Mutations in a minibinder against Tribolium odorant binding protein 3

A single tryptophan stands out among the residues of this site on odorant binding protein 3 from Tribolium, a largely helical surface that mixes aromatic and aliphatic side chains with a few charged ones. The binder is a helical minibinder of 94 residues. All structures and outcomes here come from computational prediction, and none has been confirmed by experiment.

Target sequence: MWSFVTLLFSFLVLASAQKKGKYWTTISECLTEHSMGVEDMKKFDLPAEKMSEEMLCFNKCFYDKLLITDENGEINTDNLMSIPLVNAIDASKHDDLVTCLKKVGKIEECDGVKKIEQCFVEFI

Starting binder sequence: DEEAEEVVEKLKEMIKKLKELLEKTDDKDEKEEIKYALFQLQRFALYVEFIIEDIASQNDDDEDKELAEKLIEVLEDKMEELEEFIEEMIKKQQ

In silico complex, binder last:
């Protein structure tokens, strides 16, 4: 009887988790992790150089969940071409983009996001 | 949601205008500004696609729905600022 209730509870939790968009949770989780609300996203009107530390950390969280950076902060160029942000960049420049991102190296601080964005902007 | 779809269509229109401006622009500093605006619009489009994906997943969490509505409002406000930038750049090409 007790194990029966435990199984039912686990099943309900899994069903609830499946009713949220896969990528939507990246936005909500990153906002929560940095104690941000949607109103703080009004600051996205600035270049990365002018963003607050909170906004830079949100962007790093966002890139981590998009699998552009791994848990160690290293750039994962193998998954890069599947990310919609690359669609802004002509296919003839993709090798140069990869080279630029590899020069960024390991991203340890949220400020390192500026280097990632500079690579994307350069090759648009 | 029809509001999110309208935002996507507007973003596509703005991206098209910026790409046309980028082809006509010779000044290095102005090109960089247009490229940054294009990158930001692509990021906005990605956020809206995540909202559309969440709606398709039938998320019925009231807090998530309220958050998504507020995010769309923030993006629309920023798109208005970028429209002003696009108009300024068009005037410079004249």
């Amino acid at each position: 009887m007790w194990s029966f209730v435990t199984l039912l509870f686990s099943f309900l939790v899994l069903a609830s988790a499946q009713k949220k968009g896969k990528y939507w949770t990246t936005i909500s989780e990153c906002l929560t992790e940095h104690s941000m609300g949607v109103e703080d996203m009004k600051k996205f009107d600035l270049p990365a150089e002018k963003m607050s530390e909170e906004m830079l950390c949100f962007n790093k969280c966002f890139y981590d969940k998009l699998l552009i950076t791994d848990e160690n902060g290293e750039i994962n160029t193998d998954n890069l071409m599947s990310i919609p942000l690359v669609n802004a960049i002509d296919a003839s420049k993709h090798d140069d983009l990869v080279t630029c991102l590899k020069k960024v190296g390991k991203i340890e601080e949220c400020d390192g996001v500026k280097k990632i964005e500079q690579c994307f902007v350069e090759f648009i | 949601d029809e509001e999110a779809e309208e935002v996507v269509e507007k973003l596509k229109e703005m991206i098209k205008k910026l790409k046309e401006l980028l082809e006509k622009t010779d000044d290095k500093d102005e090109k960089e500004e247009i490229k940054y605006a294009l990158f930001q619009l692509q990021r906005f489009a990605l956020y809206v696609e995540f909202i559309i994906e969440d709606i398709a997943s039938q998320n019925d969490d009231d807090e998530d729905k309220e958050l998504a509505e507020k995010l769309i409002e923030v993006l629309e406000d920023k798109m208005e600022e970028l429209e002003e930038f696009i108009e300024e750049m068009i005037k410079k090409q004249q």

The binder initially meets the target mainly through its second and third helices. Every mutation is in the binder and is applied to the running best, which at first is the starting design.

Trial 1. In terms of binding the target, Gln40Asn/Leu71Trp is predicted to make the binder superior to the running best. On the third helix, Trp71 keeps the leucine's contacts with target Val38 and Met41 and trades Ile27 for Gly37, where the absence of a side chain may leave room for a broad ring. On the second helix, Asn40 hydrogen-bonds to the backbone of target Leu46 instead of Phe44. The binder also repositions, and its Tyr47 gains target Phe58 and a hydrogen bond to Asn59. Neither mutation can be credited alone, and both are carried forward.

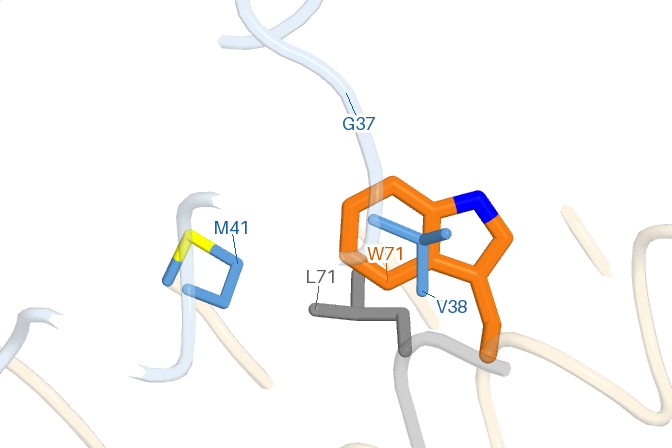
Leu71Trp beside target Gly37, Val38 and Met41, with the old binder overlaid on the new pose, the old side chain gray, the new one orange and target residues blue. These views use one predicted model apiece and draw its polar contacts as dashes; a bond that most other predictions lack is treated as absent in the text.

Trial 2. For the Arg43Val/Trp71Leu variant, predicted affinity relative to the running best falls. Arg43, on the second helix, forms a salt bridge with target Glu117 and a hydrogen bond to Tyr63, whereas the short, uncharged valine reaches only target Leu85. Leucine at position 71 retains target Met41 but loses Gly37 and Val38, and the binder shifts. Either change could explain the decline, and neither is kept.

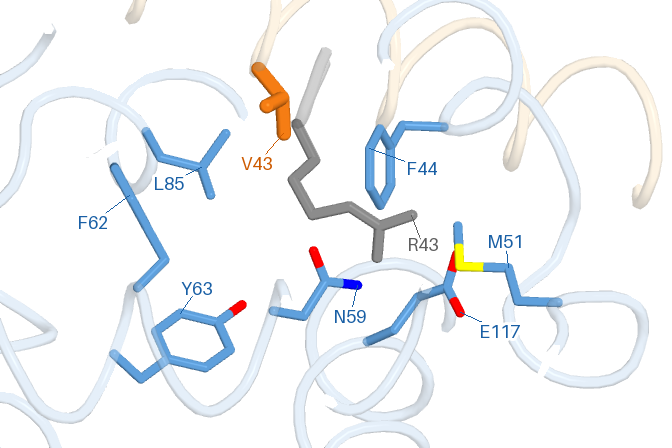
Arg43Val with target residues including Tyr63, Leu85 and Glu117.

Trial 3. In silico, Tyr36Ile/Phe44Leu should not appreciably alter affinity for the target. In a shifted arrangement, Ile36 keeps target Val121 and exchanges Ala48 for Pro47. Binder Phe44 rests against target Met41 and Phe44, while its leucine replacement only grazes Met41. Neither of these second-helix rings seems indispensable, but the running best stands.

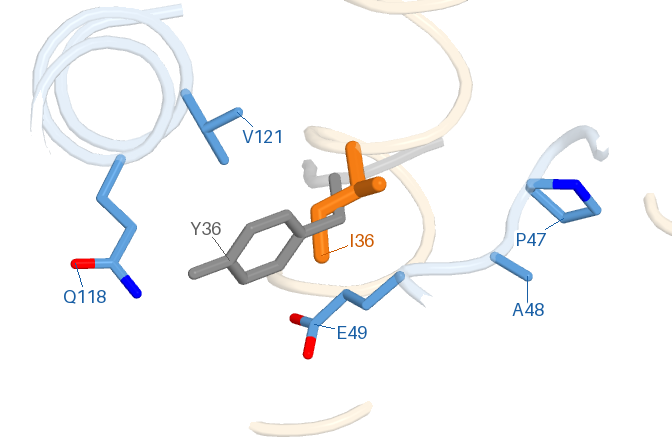
Tyr36Ile near target Pro47, Ala48 and Val121.

Trial 4. Following Lys35Tyr/Tyr36Gln, the target is expected to be bound far worse than by the running best. Lys35 lies along the target's last residue, Ile124, and hydrogen-bonds to its backbone, while Tyr36 covers target Ala48 and Val121. The variant cannot be placed reliably, so its contacts are unknown. A rigid ring may be a poor substitute for a flexible lysine at the target's C terminus, although the two mutations are not separated here. Both are dropped.

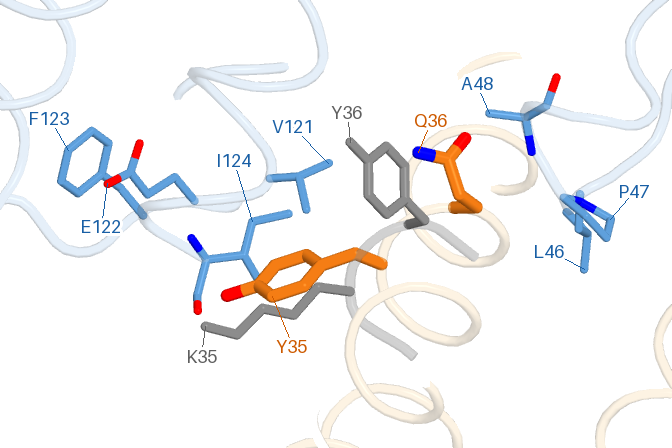
Lys35Tyr and Tyr36Gln overlaid on the earlier design's pose, near target Ala48, Val121 and Ile124.

Trial 5. The predicted binding call for Leu46Phe/Phe50Gln/Phe85Tyr is essentially no change. In mid-helix, Phe46 keeps target Phe62 and Pro84 and swaps Leu85 for Tyr23. One turn along, Gln50 gives up target Phe62 but hydrogen-bonds to the backbone of Trp24. Tyr85, on the third helix, keeps target Pro47 and loses Leu46. The binder moves, gains and losses may cancel, and nothing is retained.

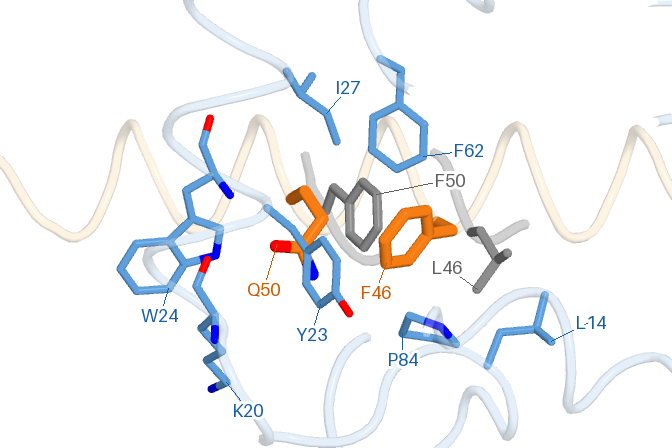
Leu46Phe and Phe50Gln near target Tyr23, Trp24, Phe62 and Pro84, with the old binder overlaid on the new pose.

Trial 6. In terms of binding the target, Lys19Arg/Tyr36Gln/Lys70Gln is modelled as superior to the running best. Arg19 reaches from the first helix to target Ala88, where lysine has no stable contact. Gln36 lies against target Pro47 and Val121, and Gln70, like the lysine before it, only brushes Val38. Binder Arg43 switches its hydrogen bond from target Tyr63 to the Leu46 backbone. All three mutations are carried forward. Since Gln36 is tolerated here, Lys35Tyr becomes the likelier cause of the loss in trial 4.

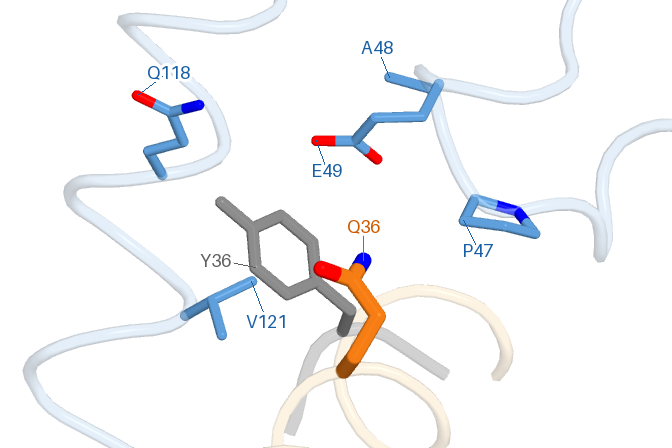
Tyr36Gln near target Pro47, Ala48 and Val121.

Trial 7. For the Phe44Gln/Leu67Gln variant, computed affinity falls below that of the running best. Gln44 still meets target Phe44 but loses the ring's contact with Asp45. Leu67, on the third helix, has no stable target contact at this stage, and glutamine there just skims Val38. Leucine at position 44 is tolerated in trial 3, so nonpolar character may matter more than a ring, though Gln67 could equally be responsible. Both are discarded.

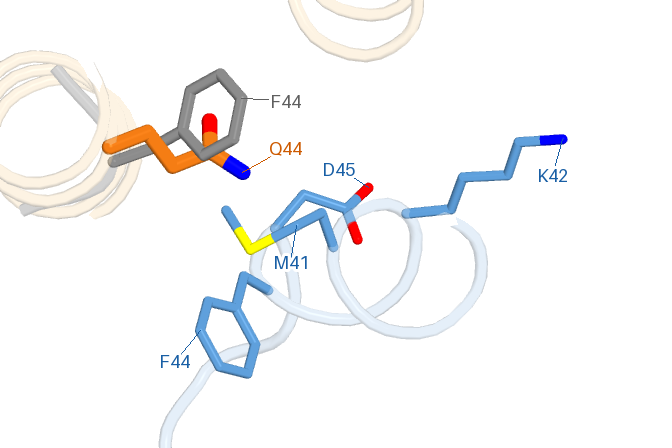
Phe44Gln beside target Met41, Lys42, Phe44 and Asp45.

Trial 8. In silico, Gln58Gly/Glu76Asn should leave affinity about where it is. Neither position, on the second and third helices respectively, touches the target consistently before or after mutation, which fits the level outcome. The running best is unchanged.

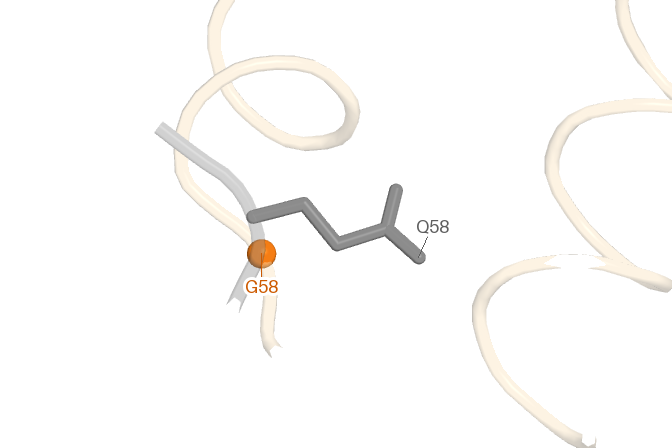
Gln58Gly, with the old binder overlaid on the new pose and no target residue near enough to be drawn.

Trial 9. Following Leu46Phe/Asp54Met, the target is predicted to be bound about as well as by the running best. Phe46 adds target Leu66 to the leucine's partners, Phe62, Pro84 and Leu85. Met54, late in the second helix, keeps the aspartate's contact with target Trp24 and extends to Leu31. The contacts do not explain why this extra nonpolar packing brings no benefit, and the pair is not adopted.

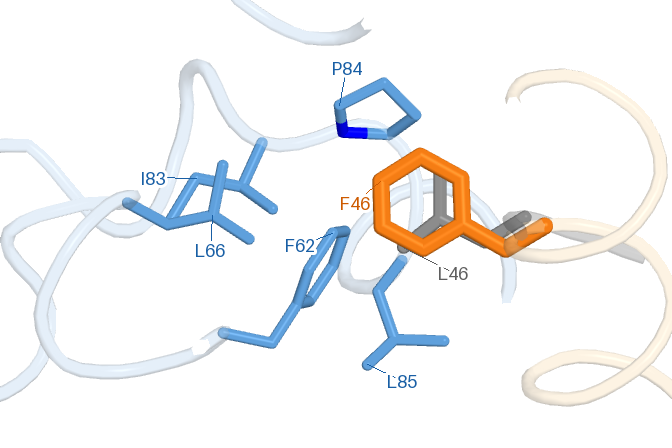
Leu46Phe among target Phe62, Leu66, Ile83, Pro84 and Leu85.

Trial 10. The computed binding call for Ile52Leu/Asp54Met/Leu75Ile is a gain. Met54 now leaves target Trp24 and lies along Ile27, Ser28 and Leu31, a mostly nonpolar helix face that plausibly suits a thioether better than a carboxylate. Ile75, on the third helix, makes a contact with target Met41 that leucine lacks, while position 52 stays off the interface. Given trial 9, any benefit from Met54 appears to depend on its companions. All three are carried forward.

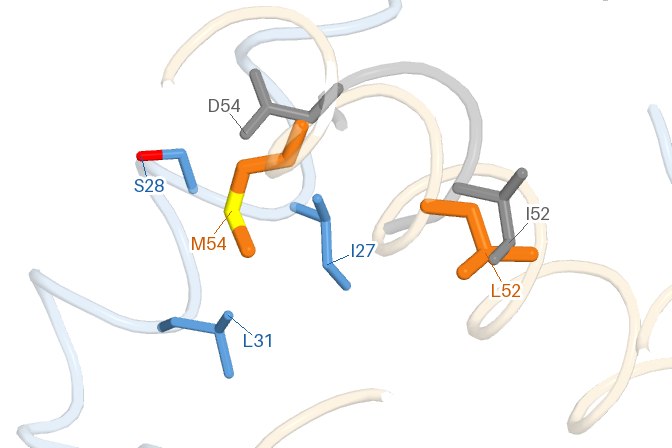
Asp54Met and Ile52Leu with target Ile27, Ser28 and Leu31, the old binder overlaid on the new pose.

Trial 11. In terms of binding the target, Ile15Val/Arg19Asp/Arg43Met is predicted to make the binder far inferior to the running best. Met43 finds target Phe62 and Leu85 but can form neither the Glu117 salt bridge nor the arginine's hydrogen bond to the target Leu46 backbone. Asp19 loses the hydrogen bond that Arg19 makes to the backbone of target Ala88, and position 15 remains out of contact. Binder Met54 also slips off target Ile27 and Ser28. Removing both arginines probably accounts for much of the drop, and the variant is set aside.

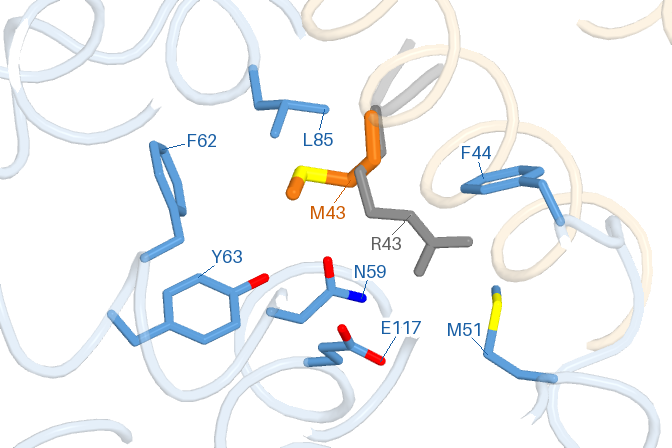
Arg43Met with target residues including Phe62, Leu85 and Glu117.

Trial 12. For the Gln42Asn/Leu67Gln/Val74Leu variant, modelled affinity relative to the running best falls. Gln42, on the second helix, rests against target Ala88, but the shorter asparagine hardly reaches it or Leu85. Position 67 loses its marginal contact with target Val38. On the third helix, Leu74 adds target Lys42 to the valine's Val38 and Met41, while binder Phe44 loses Met41. No single cause emerges, and none of the mutations is kept.

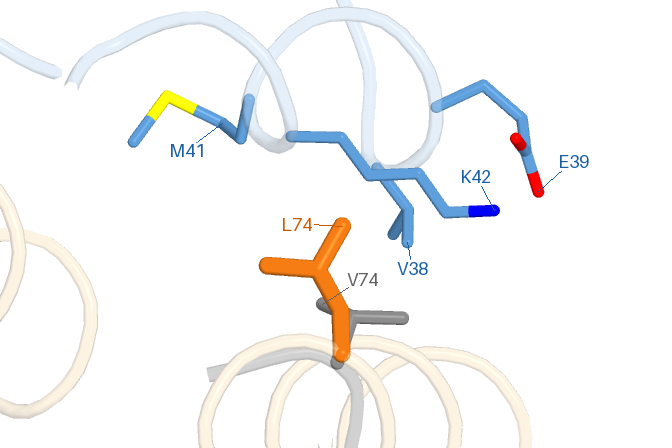
Val74Leu beside target Val38, Glu39, Met41 and Lys42.

Trial 13. In silico, Leu46Phe/Phe50Ala should raise affinity for the target. Phe46 keeps target Phe62, Pro84 and Leu85 and gains Tyr23, Leu66 and Ile83. Ala50 touches target Tyr23 and Ile27, giving up the former ring's contacts with Thr26, Phe62 and Leu66. Phe46 brings no gain alongside Gln50 or Phe50 in trials 5 and 9, so a small neighbor may be what lets it settle into this hydrophobic pocket. Ala50 is not tested alone, however. Both are carried forward, and binder Arg19 now hydrogen-bonds to the backbone of target Asn87.

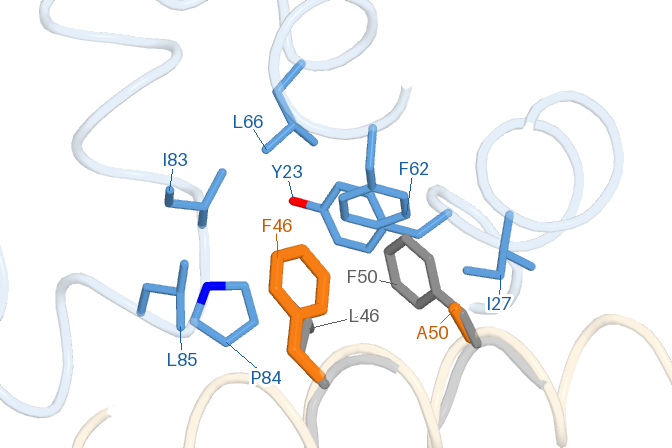
Leu46Phe and Phe50Ala among target Tyr23, Ile27, Phe62, Leu66, Ile83, Pro84 and Leu85.

Trial 14. Following Glu5Asp/Arg43Val/Val74Leu, the target is expected to be bound worse than by the running best. Val43 touches target Phe44 and Leu85, but the Glu117 salt bridge and the hydrogen bonds to the backbone of target Phe44 and Leu46 disappear. Leu74 again adds target Lys42, and position 5, on the first helix, makes no stable contact. Nonpolar packing seems a poor exchange for the arginine's polar bonds, and the variant is dropped.

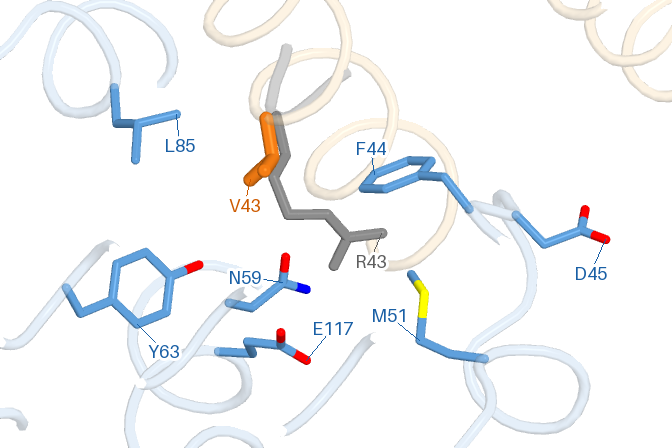
Arg43Val with target residues including Phe44, Leu85 and Glu117.

Trial 15. The predicted binding call for Arg43Val/Val74Leu is a loss. Both side chains make the same exchanges as in trial 14, so Glu5Asp is not needed for the decline. The binder shifts, and as in that trial its Arg19 loses target Asn87 and its Phe39 loses Leu85. The running best stands.

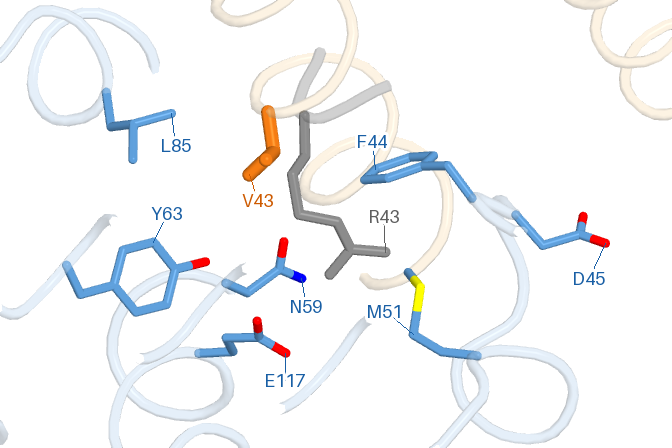
Arg43Val near target Phe44, Asp45, Leu85 and Glu117.

Trial 16. In terms of binding the target, Arg43Val/Met54Ala/Val74Ile is computed to be inferior to the running best. Val43 again forfeits the salt bridge and backbone hydrogen bonds. Ala54 keeps only target Trp24, losing Ile27, Ser28 and Leu31, and Ile74 exchanges target Met41 for Glu39 and Lys42. None is retained. Arg43 is never replaced alone, but every variant lacking it fares worse, which suggests that it anchors the interface.

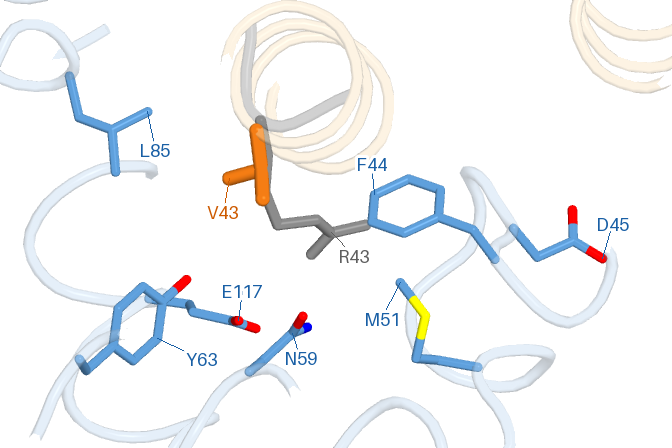
Arg43Val amid target Phe44, Asn59, Tyr63, Leu85 and Glu117.

Trial 17. For the Asn40Tyr/Met54Tyr variant, predicted affinity falls far below that of the running best. Tyr40 leaves the asparagine's partner, target Pro47, for Phe44, Leu46 and Ala48. Tyr54 meets only target Trp24, abandoning Ile27, Ser28 and Leu31. The binder is displaced and its Phe39 loses target Leu85, suggesting that one or both rings are too bulky for the existing fit. Both are discarded.

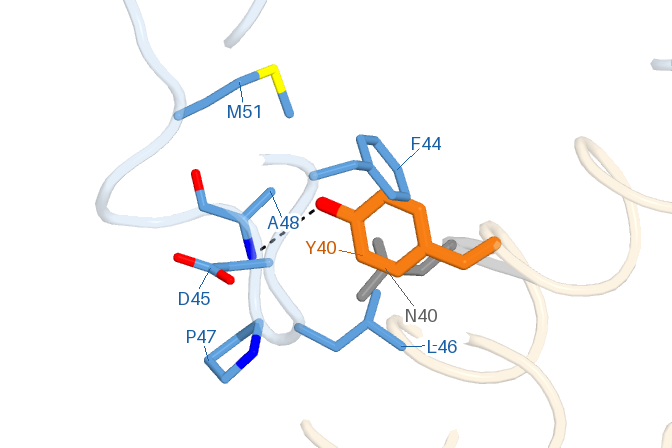
Asn40Tyr near target Phe44, Leu46, Pro47 and Ala48.

Trial 18. In silico, Asn59Leu/Leu67Gln/Glu80Pro should lower affinity for the target. Loop position 59 and third-helix position 80 have no stable target contacts before or after, and Gln67 only grazes target Trp24 and Val38, much as leucine grazes Val38. These contacts do not explain the loss. Proline may distort the helix, as binder Glu81 now approaches the like charge of target Asp45, and binder Phe46 also loses target Leu66. The running best is unchanged.

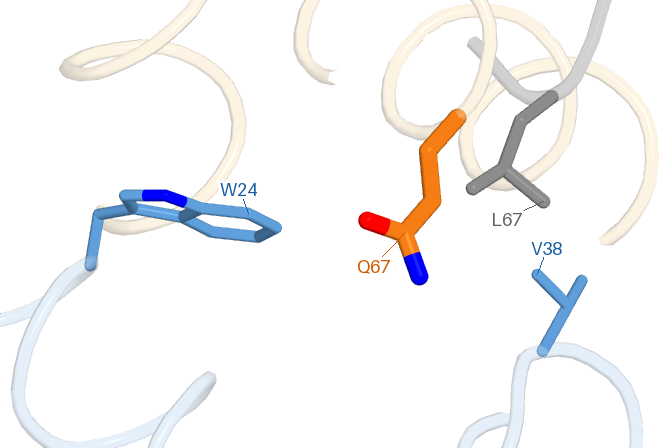
Leu67Gln near target Trp24 and Val38.

The best design overall is that of trial 13, which carries Lys19Arg/Tyr36Gln/Gln40Asn/Leu46Phe/Phe50Ala/Ile52Leu/Asp54Met/Lys70Gln/Leu71Trp/Leu75Ile. Its interface is modelled with confidence, and it is predicted to bind far better than the starting design.

Final binder sequence: DEEAEEVVEKLKEMIKKLRELLEKTDDKDEKEEIKQALFNLQRFAFYVEAILEMIASQNDDDEDKELAEQWIEVIEDKMEELEEFIEEMIKKQQ

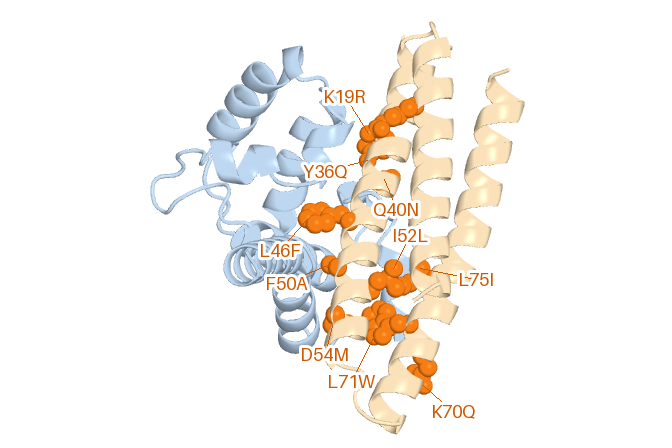
The whole final complex, with the target pale blue, the binder pale orange and side chains that differ from the start shown as orange spheres.

The predictions favor a hydrophobic interface secured by long basic side chains. On the binder's second helix, they favor phenylalanine at 46 paired with alanine at 50 for the pocket around target Tyr23, Phe62 and Pro84, and a flexible methionine at 54 along target Trp24 to Leu31. Binder Phe39 and Tyr47, never mutated, supply further aromatic packing around target Phe120 and Phe58, respectively. On the third helix, the preferred set is Trp71, Val74 and Ile75, which together cover target Gly37, Val38 and Met41. The favored polar anchors are binder Arg43 for target Glu117 and nearby backbone, Lys35 at the target's C terminus and Arg19 near target Asn87, while the unmutated Lys78 pairs with target Asp45.

The predictions disfavor variants with a nonpolar residue at 43, aspartate at 19, tyrosine at 35, tyrosines at 40 and 54, glutamine at 44 or 67, a larger side chain at 74, or proline within the third helix. All of these appear only in combination with other mutations, so the best-supported advice is the one that recurs most, which is to keep the arginine at 43.